Tuning a helical minibinder against a UPF0125 protein

The starting design is a 63-residue minibinder that lays its first helix across the strands and loops of its target, the UPF0125 protein HMPREF9064_0448 from Pseudomonadota. All structures and binding effects here come from computation, not experiment.

Target sequence: MANKINIQITYAFPDHHYLKTFSVDEGTMVQTAIVQSGILQQFNDIDLRTNKIGIFSRPVKLNDQLKEGDRIEIYRPLLADPKEIRRKRAEEQAKKK

Starting binder: SDEEEDDLLEEFYEIVLQPYKDLKRFVKKNPTKENKALLREKKADFLKNEKEYERRYRKRFGQ

Predicted starting complex, target first:
Amino acid sequence: MANKINIQITYAFPDHHYLKTFSVDEGTMVQTAIVQSGILQQFNDIDLRTNKIGIFSRPVKLNDQLKEGDRIEIYRPLLADPKEIRRKRAEEQAKKK
Amino acid sequence: SDEEEDDLLEEFYEIVLQPYKDLKRFVKKNPTKENKALLREKKADFLKNEKEYERRYRKRFGQ
């Protein structure tokens, strides 16, 4: 009997947050779990070749294996100008002691 | 190089900062117990990764 693990998948925006909990077989790869979740049918703007994917704020590869309790995070595209990101980072460091 | 620096900053923003800011805004509007717990977890991840990226940035590009 194949063991099942419970995992989550999320795709978040400033004004709404998609979060789904579902089961997959132990050893399931990230890509397979994303397909099994049904999230690609709900959001037609997700492209696994373009969107960054992570688990708990750490980047992962589509062929990495999942563990019980993992949360797959699909990150929305970075639309900010790199110069603006650098400026915001400098401002945040200046505010911290 | 400027391209390597931009890549590191974009990675931090896209994977660490932007998701944390998004969740914080969402939880402010939807302050359920479950959502607050998710935000607390994400904040801890953010603080850890912020320090890691600061160390990588200083090591790679100097001060």
């Amino acid at each position: 009997m194949a063991n099942k693990i419970n995992i989550q998948i999320t795709y978040a925006f400033p004004d709404h947050h998609y979060l789904k909990t579902f089961s997959v077989d132990e050893g399931t790869m990230v890509q397979t779990a994303i397909v099994q979740s049904g999230i690609l049918q709900q959001f037609n703007d997700i492209d696994l070749r373009t969107n960054k994917i992570g688990i708990f704020s750490r980047p992962v590869k589509l062929n990495d294996q999942l563990k019980e309790g993992d949360r797959i995070e699909i990150y929305r595209p970075l639309l900010a100008d790199p110069k603006e990101i650098r400026r915001k980072r400098a401002e945040e460091q200046a505010k911290k002691k | 190089s400027d391209e390597e620096e931009d890549d590191l900053l974009e990675e931090f923003y896209e994977i660490v900062l932007q998701p944390y800011k998004d969740l914080k805004r969402f939880v402010k509007k939807n302050p359920t117990k479950e959502n607050k717990a998710l935000l607390r977890e994400k904040k801890a991840d953010f603080l850890k990764n912020e320090k890691e990226y600061e160390r990588r940035y200083r090591k790679r590009f100097g001060q």

Along helix 1, binder I15 and P19 rest on target Y75, D22 forms a salt bridge with target R76, and F26 lies against target D15, H16 and H17. Helix 2 adds mostly charged contacts. Every swap is in the binder, and each variant is compared with the reference, the best design so far.

What does I15H + E54L do?

Result: It ranks worse. I15 sat among target K52, S57, P59 and Y75, while E54 had no lasting contact. Histidine may suit that patch poorly, but the variant cannot be placed reliably enough to tell.

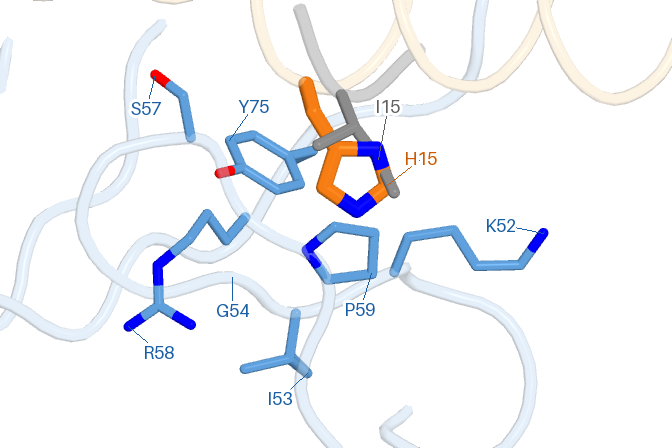
I15H near target K52, P59 and Y75, with the old side chain gray, the new one orange and target residues blue. Throughout, dashed lines are the polar contacts of just the one model drawn; the text follows the consensus of the predictions, so the two can differ.

How about L17F + K48Y, one aromatic on each helix?

Result: Predicted affinity is about unchanged. Tyrosine removes a positive charge near target R58 but only grazes that residue, and position 17 stays off the interface.

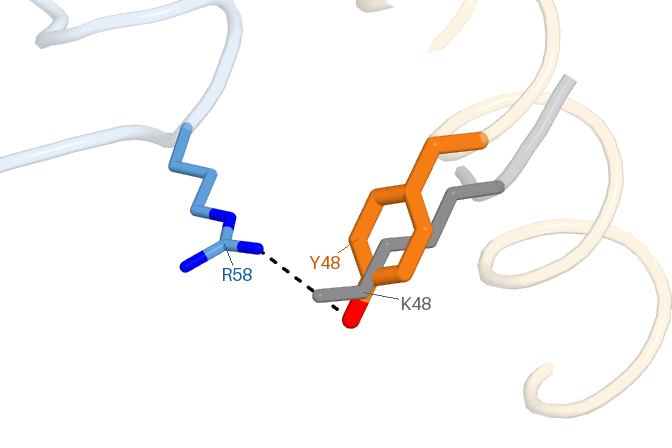
K48Y beside target R58.

What follows from L9E + R25F, both on helix 1?

Result: The variant ranks about level. Glutamate gives up leucine's contacts with target I85 and R89, while F25 leans on target P14 as arginine did.

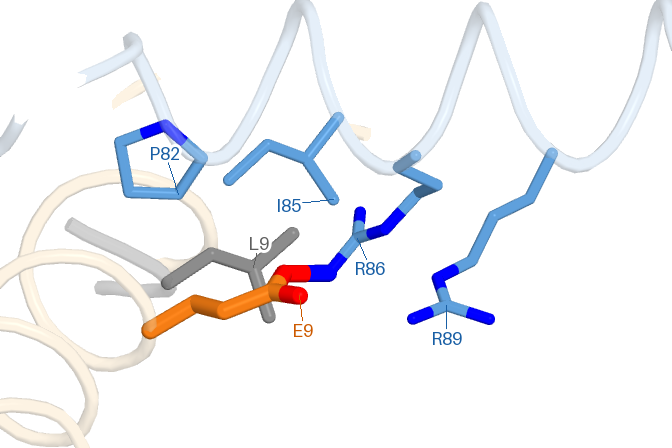
L9E near target I85, R86 and R89.

How does E14Y + D22S + K42F fare?

Result: It is predicted to bind far more weakly. The old side chains formed salt bridges with target K52, R76 and E73, respectively. All go at once and no dependable pose emerges, so the blame cannot be divided.

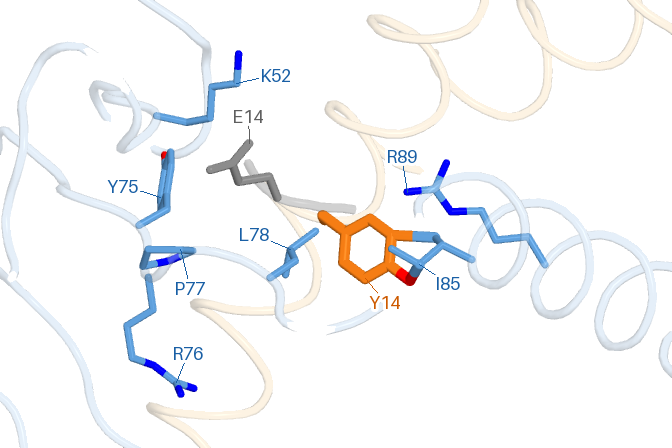
E14Y near target K52 and L78.

What about E11R + D22E?

Result: The pair is expected to reduce affinity. E11 only brushed target P59, whereas D22 fitted against target F13 and P14 while pairing with R76. Glutamate keeps that charge, so length may matter, though the charge reversal at 11 and an uncertain pose leave this open.

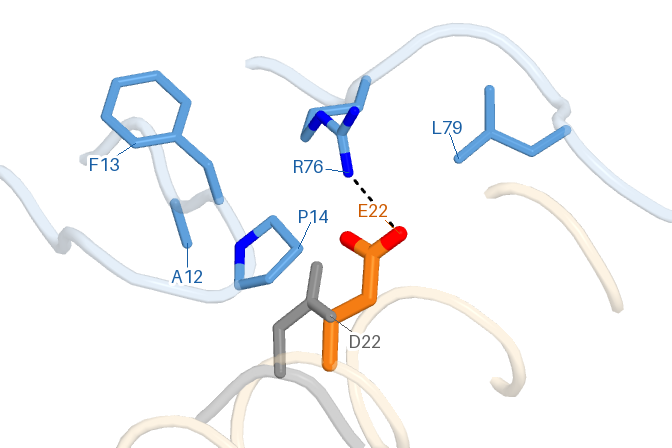
D22E near target F13, P14 and R76.

Does E10I + K21E + F26Y change anything?

Result: The ranking hardly moves. I10 keeps target L78 and reaches I85, Y26 adds a backbone hydrogen bond with target P14, and position 21 has no steady partner. The extra contacts bring no evident benefit.

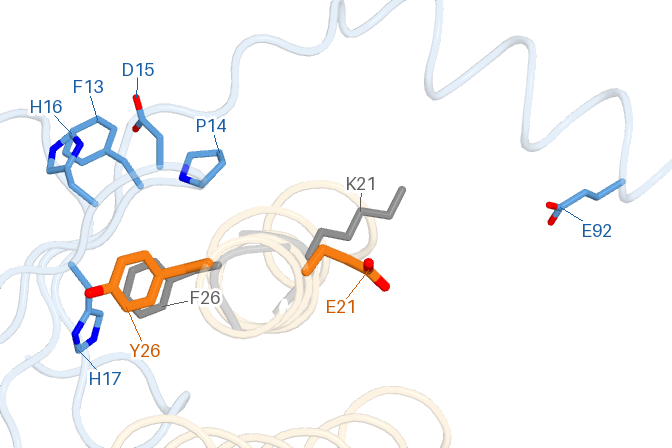
F26Y and K21E with target P14, D15, H16 and H17.

What happens with F12D + Y13V + E50W?

Result: This variant ranks worse. Of the three, only Y13 steadily touched the target, at L78 and I85. Valine may be too short to replace it, but there is no trustworthy pose to confirm that.

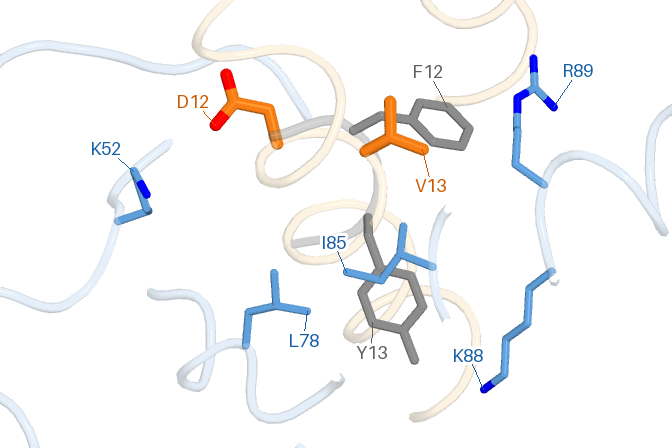
Y13V and F12D laid onto the earlier design's pose, near target K52, L78 and I85.

Where does I15Y + F26Y + K42F land?

Result: It is predicted to bind more tightly and becomes the reference. Y15 keeps target K52, P59 and Y75, extends to G54 and R58, and makes a backbone hydrogen bond with S57. Y26 retains phenylalanine's contacts.

On helix 2, F42 lies against target R71 and E73, and binder L38 now reaches R71 too. Removing lysine's repulsion with that arginine may offset its lost salt bridge, though no swap is isolated.

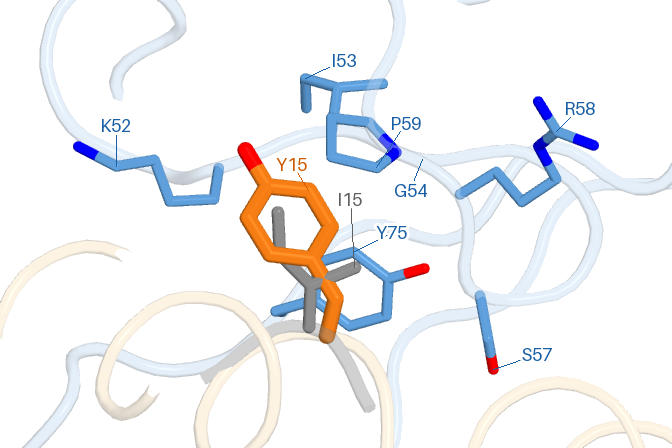
I15Y among target K52, G54, S57, R58, P59 and Y75.

What does Y15F + D22N + Y26P do to this reference?

Result: It ranks far worse. The swaps remove a hydroxyl at 15, the charge that paired with target R76, and the ring against target D15, H16 and H17. Proline may also disrupt helix 1, but without a reliable pose the cause stays unresolved.

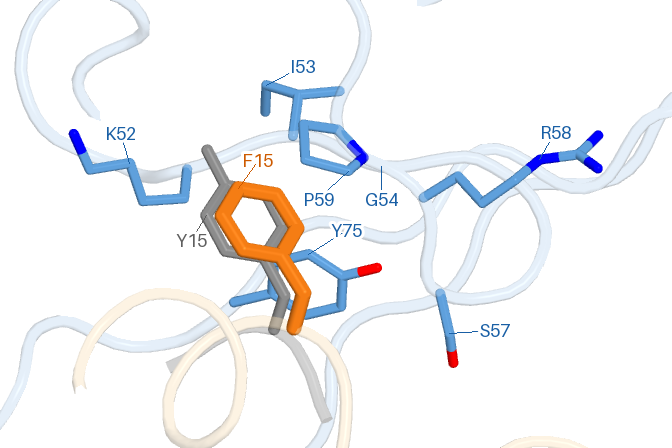
Y15F near target K52, S57 and Y75.

And the neighboring swaps E14Y + Y15H?

Result: Much weaker binding is predicted. E14 touched target K52 and L78, and Y15 covered the patch around target P59 and Y75. Both variants with histidine at 15 lack a settled pose, which suggests a poor fit there, although each carries another swap.

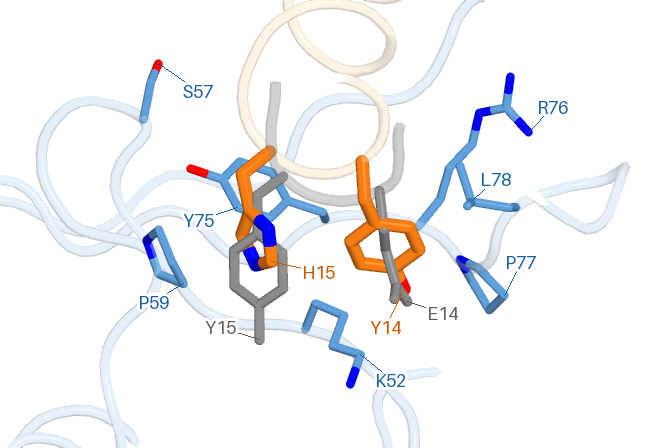
Y15H and E14Y near target K52, Y75 and L78.

How does P19M + L38F compare?

Result: It is expected to enhance affinity, and both swaps are carried forward. Proline touched only target Y75, while methionine also reaches T10, A12 and E73, and generally suits a helix better. F38 adds target T10 and L19 to leucine's H17 and R71.

The larger side chains plausibly cover the target's strands more fully. The binder also shifts, bringing F12 onto target K52, I53 and R58 and breaking the salt bridge from D6 to target R86.

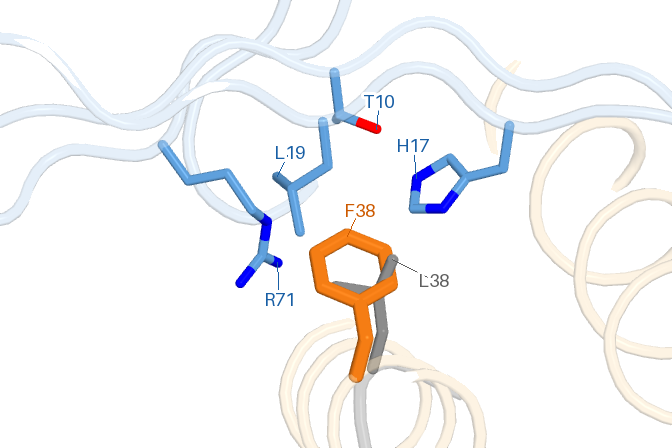
L38F with target T10, H17, L19 and R71.

What comes of M19W + D22I?

Result: The variant is predicted to bind far more weakly. Tryptophan keeps target A12 and Y75 but loses T10 and E73, so more bulk gives less coverage. Isoleucine cannot pair with target R76 and only skims F13 and P14. Binder Q18 also loses its hold on R76.

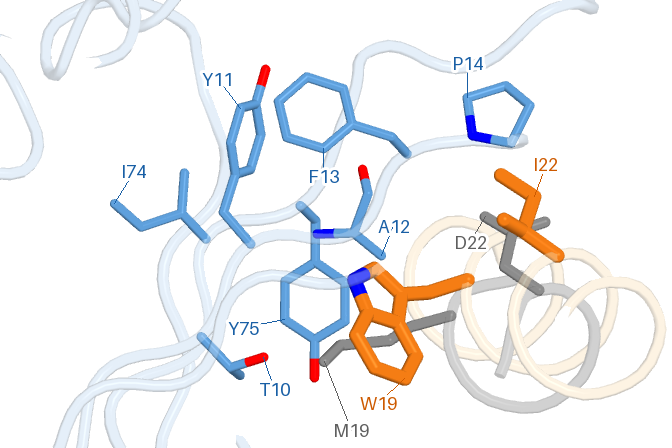
M19W and D22I near target T10, A12, F13, P14 and Y75.

How about V16A + L17Y + F38Y?

Result: It ranks worse. Y38 keeps the ring's contacts and adds a hydrogen bond to target T10, and position 17 remains marginal. Alanine largely loses valine's packing against target S57 and Y75, one plausible cost.

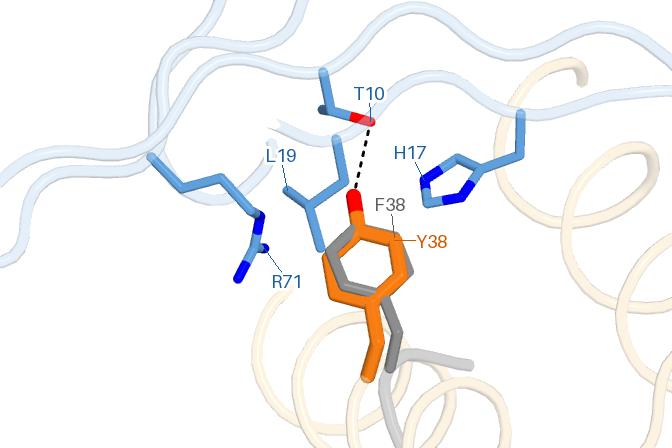
F38Y with target T10, H17, L19 and R71.

What do two aspartates, L17D + N49D, do?

Result: Expected affinity stays about the same. D49 trades hydrogen bonds with target F56 and R58 for a salt bridge to R58, but binder E52 loses its own bridge there, perhaps evening things out. D17 has no steady contact.

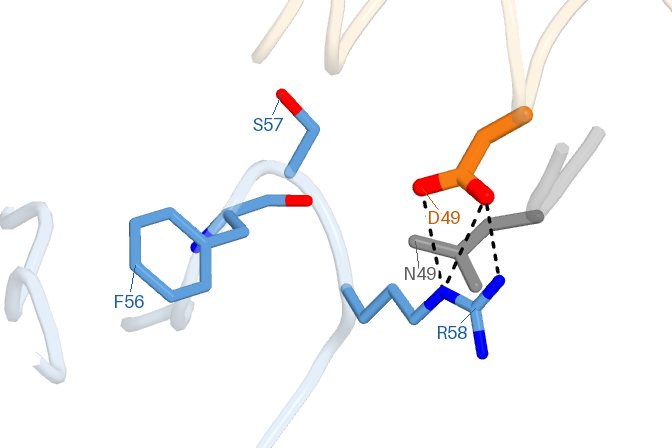
N49D near target F56, S57 and R58.

Where does D22L + F38V rank?

Result: It ranks worse than the reference. Leucine nestles against target A12, F13 and P14 but forfeits the R76 salt bridge. Valine scarcely reaches target H17 and L19 and loses T10 and R71. Either loss could account for the drop.

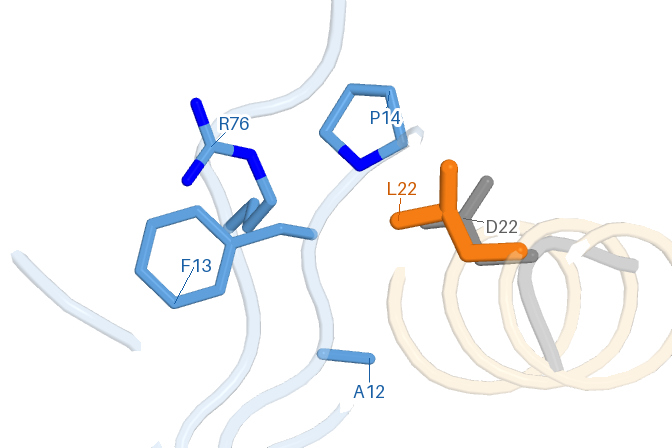
D22L with target A12, F13, P14 and R76.

What is the effect of Q18E + F38T + F46I?

Result: These swaps are expected to reduce affinity. E18 exchanges hydrogen bonds to the backbone of target R76 and P77 for a salt bridge with R76. Threonine, like valine, seems too short to cover the strands from position 38. Position 46 grazes target S57 either way.

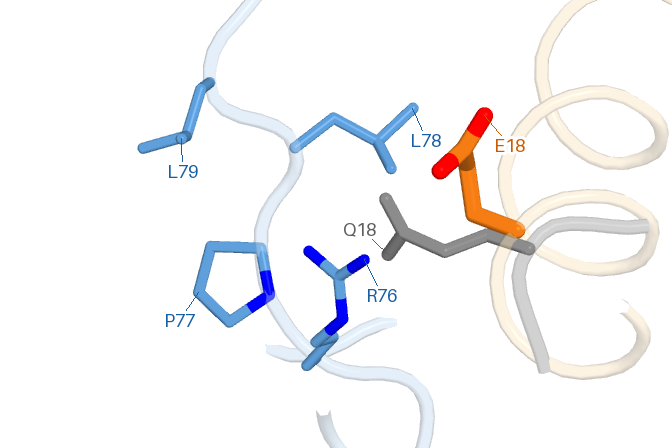
Q18E beside target R76, P77, L78 and L79.

How does Y26Q + F38M fare?

Result: It ties, roughly, with the reference. Glutamine hydrogen-bonds to target H17 and the backbone of F13 and H16, while methionine still spans target T10, H17 and R71. Long, flexible side chains can apparently stand in for both rings.

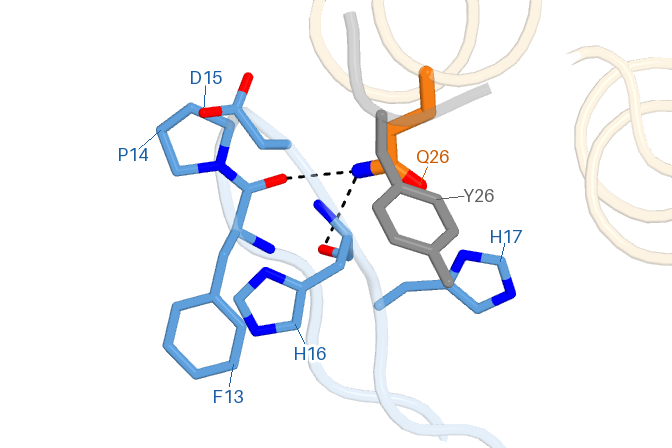
Y26Q near target F13, H16 and H17.

What about L9F + D45Q?

Result: Little change in affinity is predicted. Position 9 still touches target P59. Q45 stays on target F56, shedding both an attraction to R71 and a repulsion from E73, which may cancel.

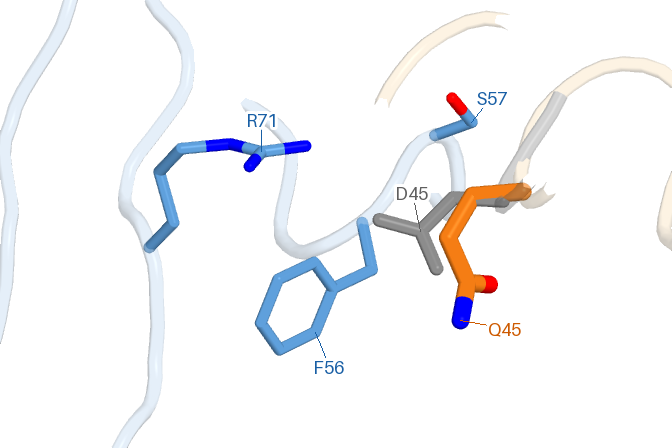
D45Q near target F56, S57 and R71.

What does E14Y + N49L do?

Result: It is predicted to bind more tightly and becomes the reference. Y14 keeps target L78, adds I85, and replaces the salt bridge to R89 with a hydrogen bond. L49 gives up hydrogen bonds with target F56 and R58 to rest on S57, and binder Y53 gains one to target R89.

Tyrosine seems suited to this greasy patch with a polar rim. However, E14Y also appeared in two variants that ranked far worse, with different companions and before the pose shifted, so any benefit may depend on context.

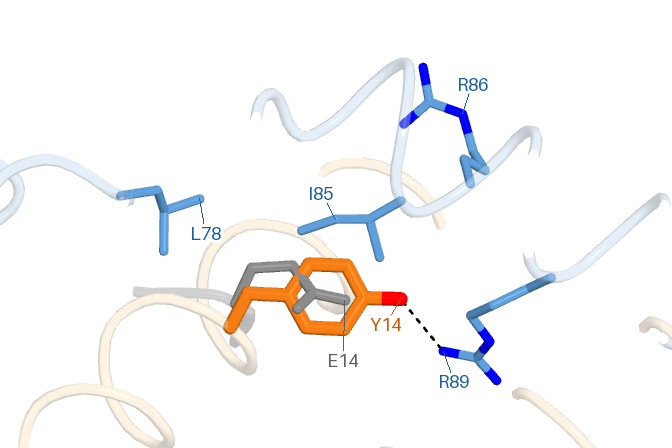
E14Y with target L78, I85, R86 and R89.

The best design overall carries E14Y + I15Y + P19M + F26Y + L38F + K42F + N49L. It ranks far better than the start, and its interface is modelled with confidence.

Final binder: SDEEEDDLLEEFYYYVLQMYKDLKRYVKKNPTKENKAFLREFKADFLKLEKEYERRYRKRFGQ

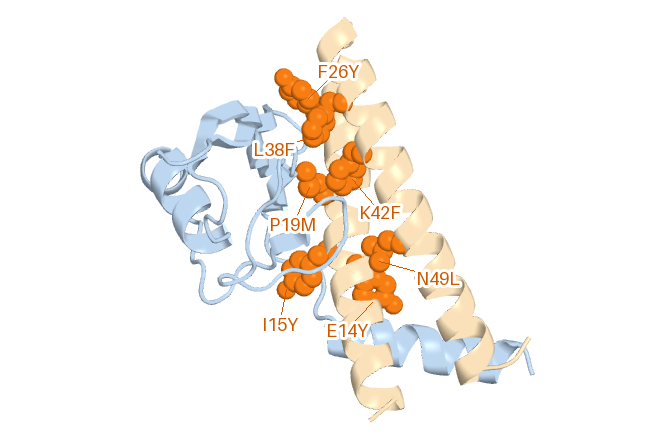
The whole final complex, with the target pale blue, the binder pale orange and side chains that differ from the start as orange spheres.

So what does this target want? The predictions favor large, uncharged side chains along helix 1: tyrosine at 14 against target L78 and I85, tyrosine at 15 against target K52 and the Y75 to L78 stretch, and methionine at 19 across target T10, A12 and Y75. Binder F12 and V16 fill in around target S57 and Y75. On helix 2, they favor phenylalanine or methionine at 38 over the strands, alongside F42 and L49. Because swaps came in groups, these preferences are inferences.

Among polar contacts, the predictions favor keeping D22 paired with target R76, since every variant replacing it ranks worse, and Q18 bonded to the nearby target backbone. Position 26 accepts an aromatic ring or glutamine. The choices to avoid, on this evidence, are histidine at 15, alanine at 16, tryptophan at 19, proline at 26 and short side chains at 38.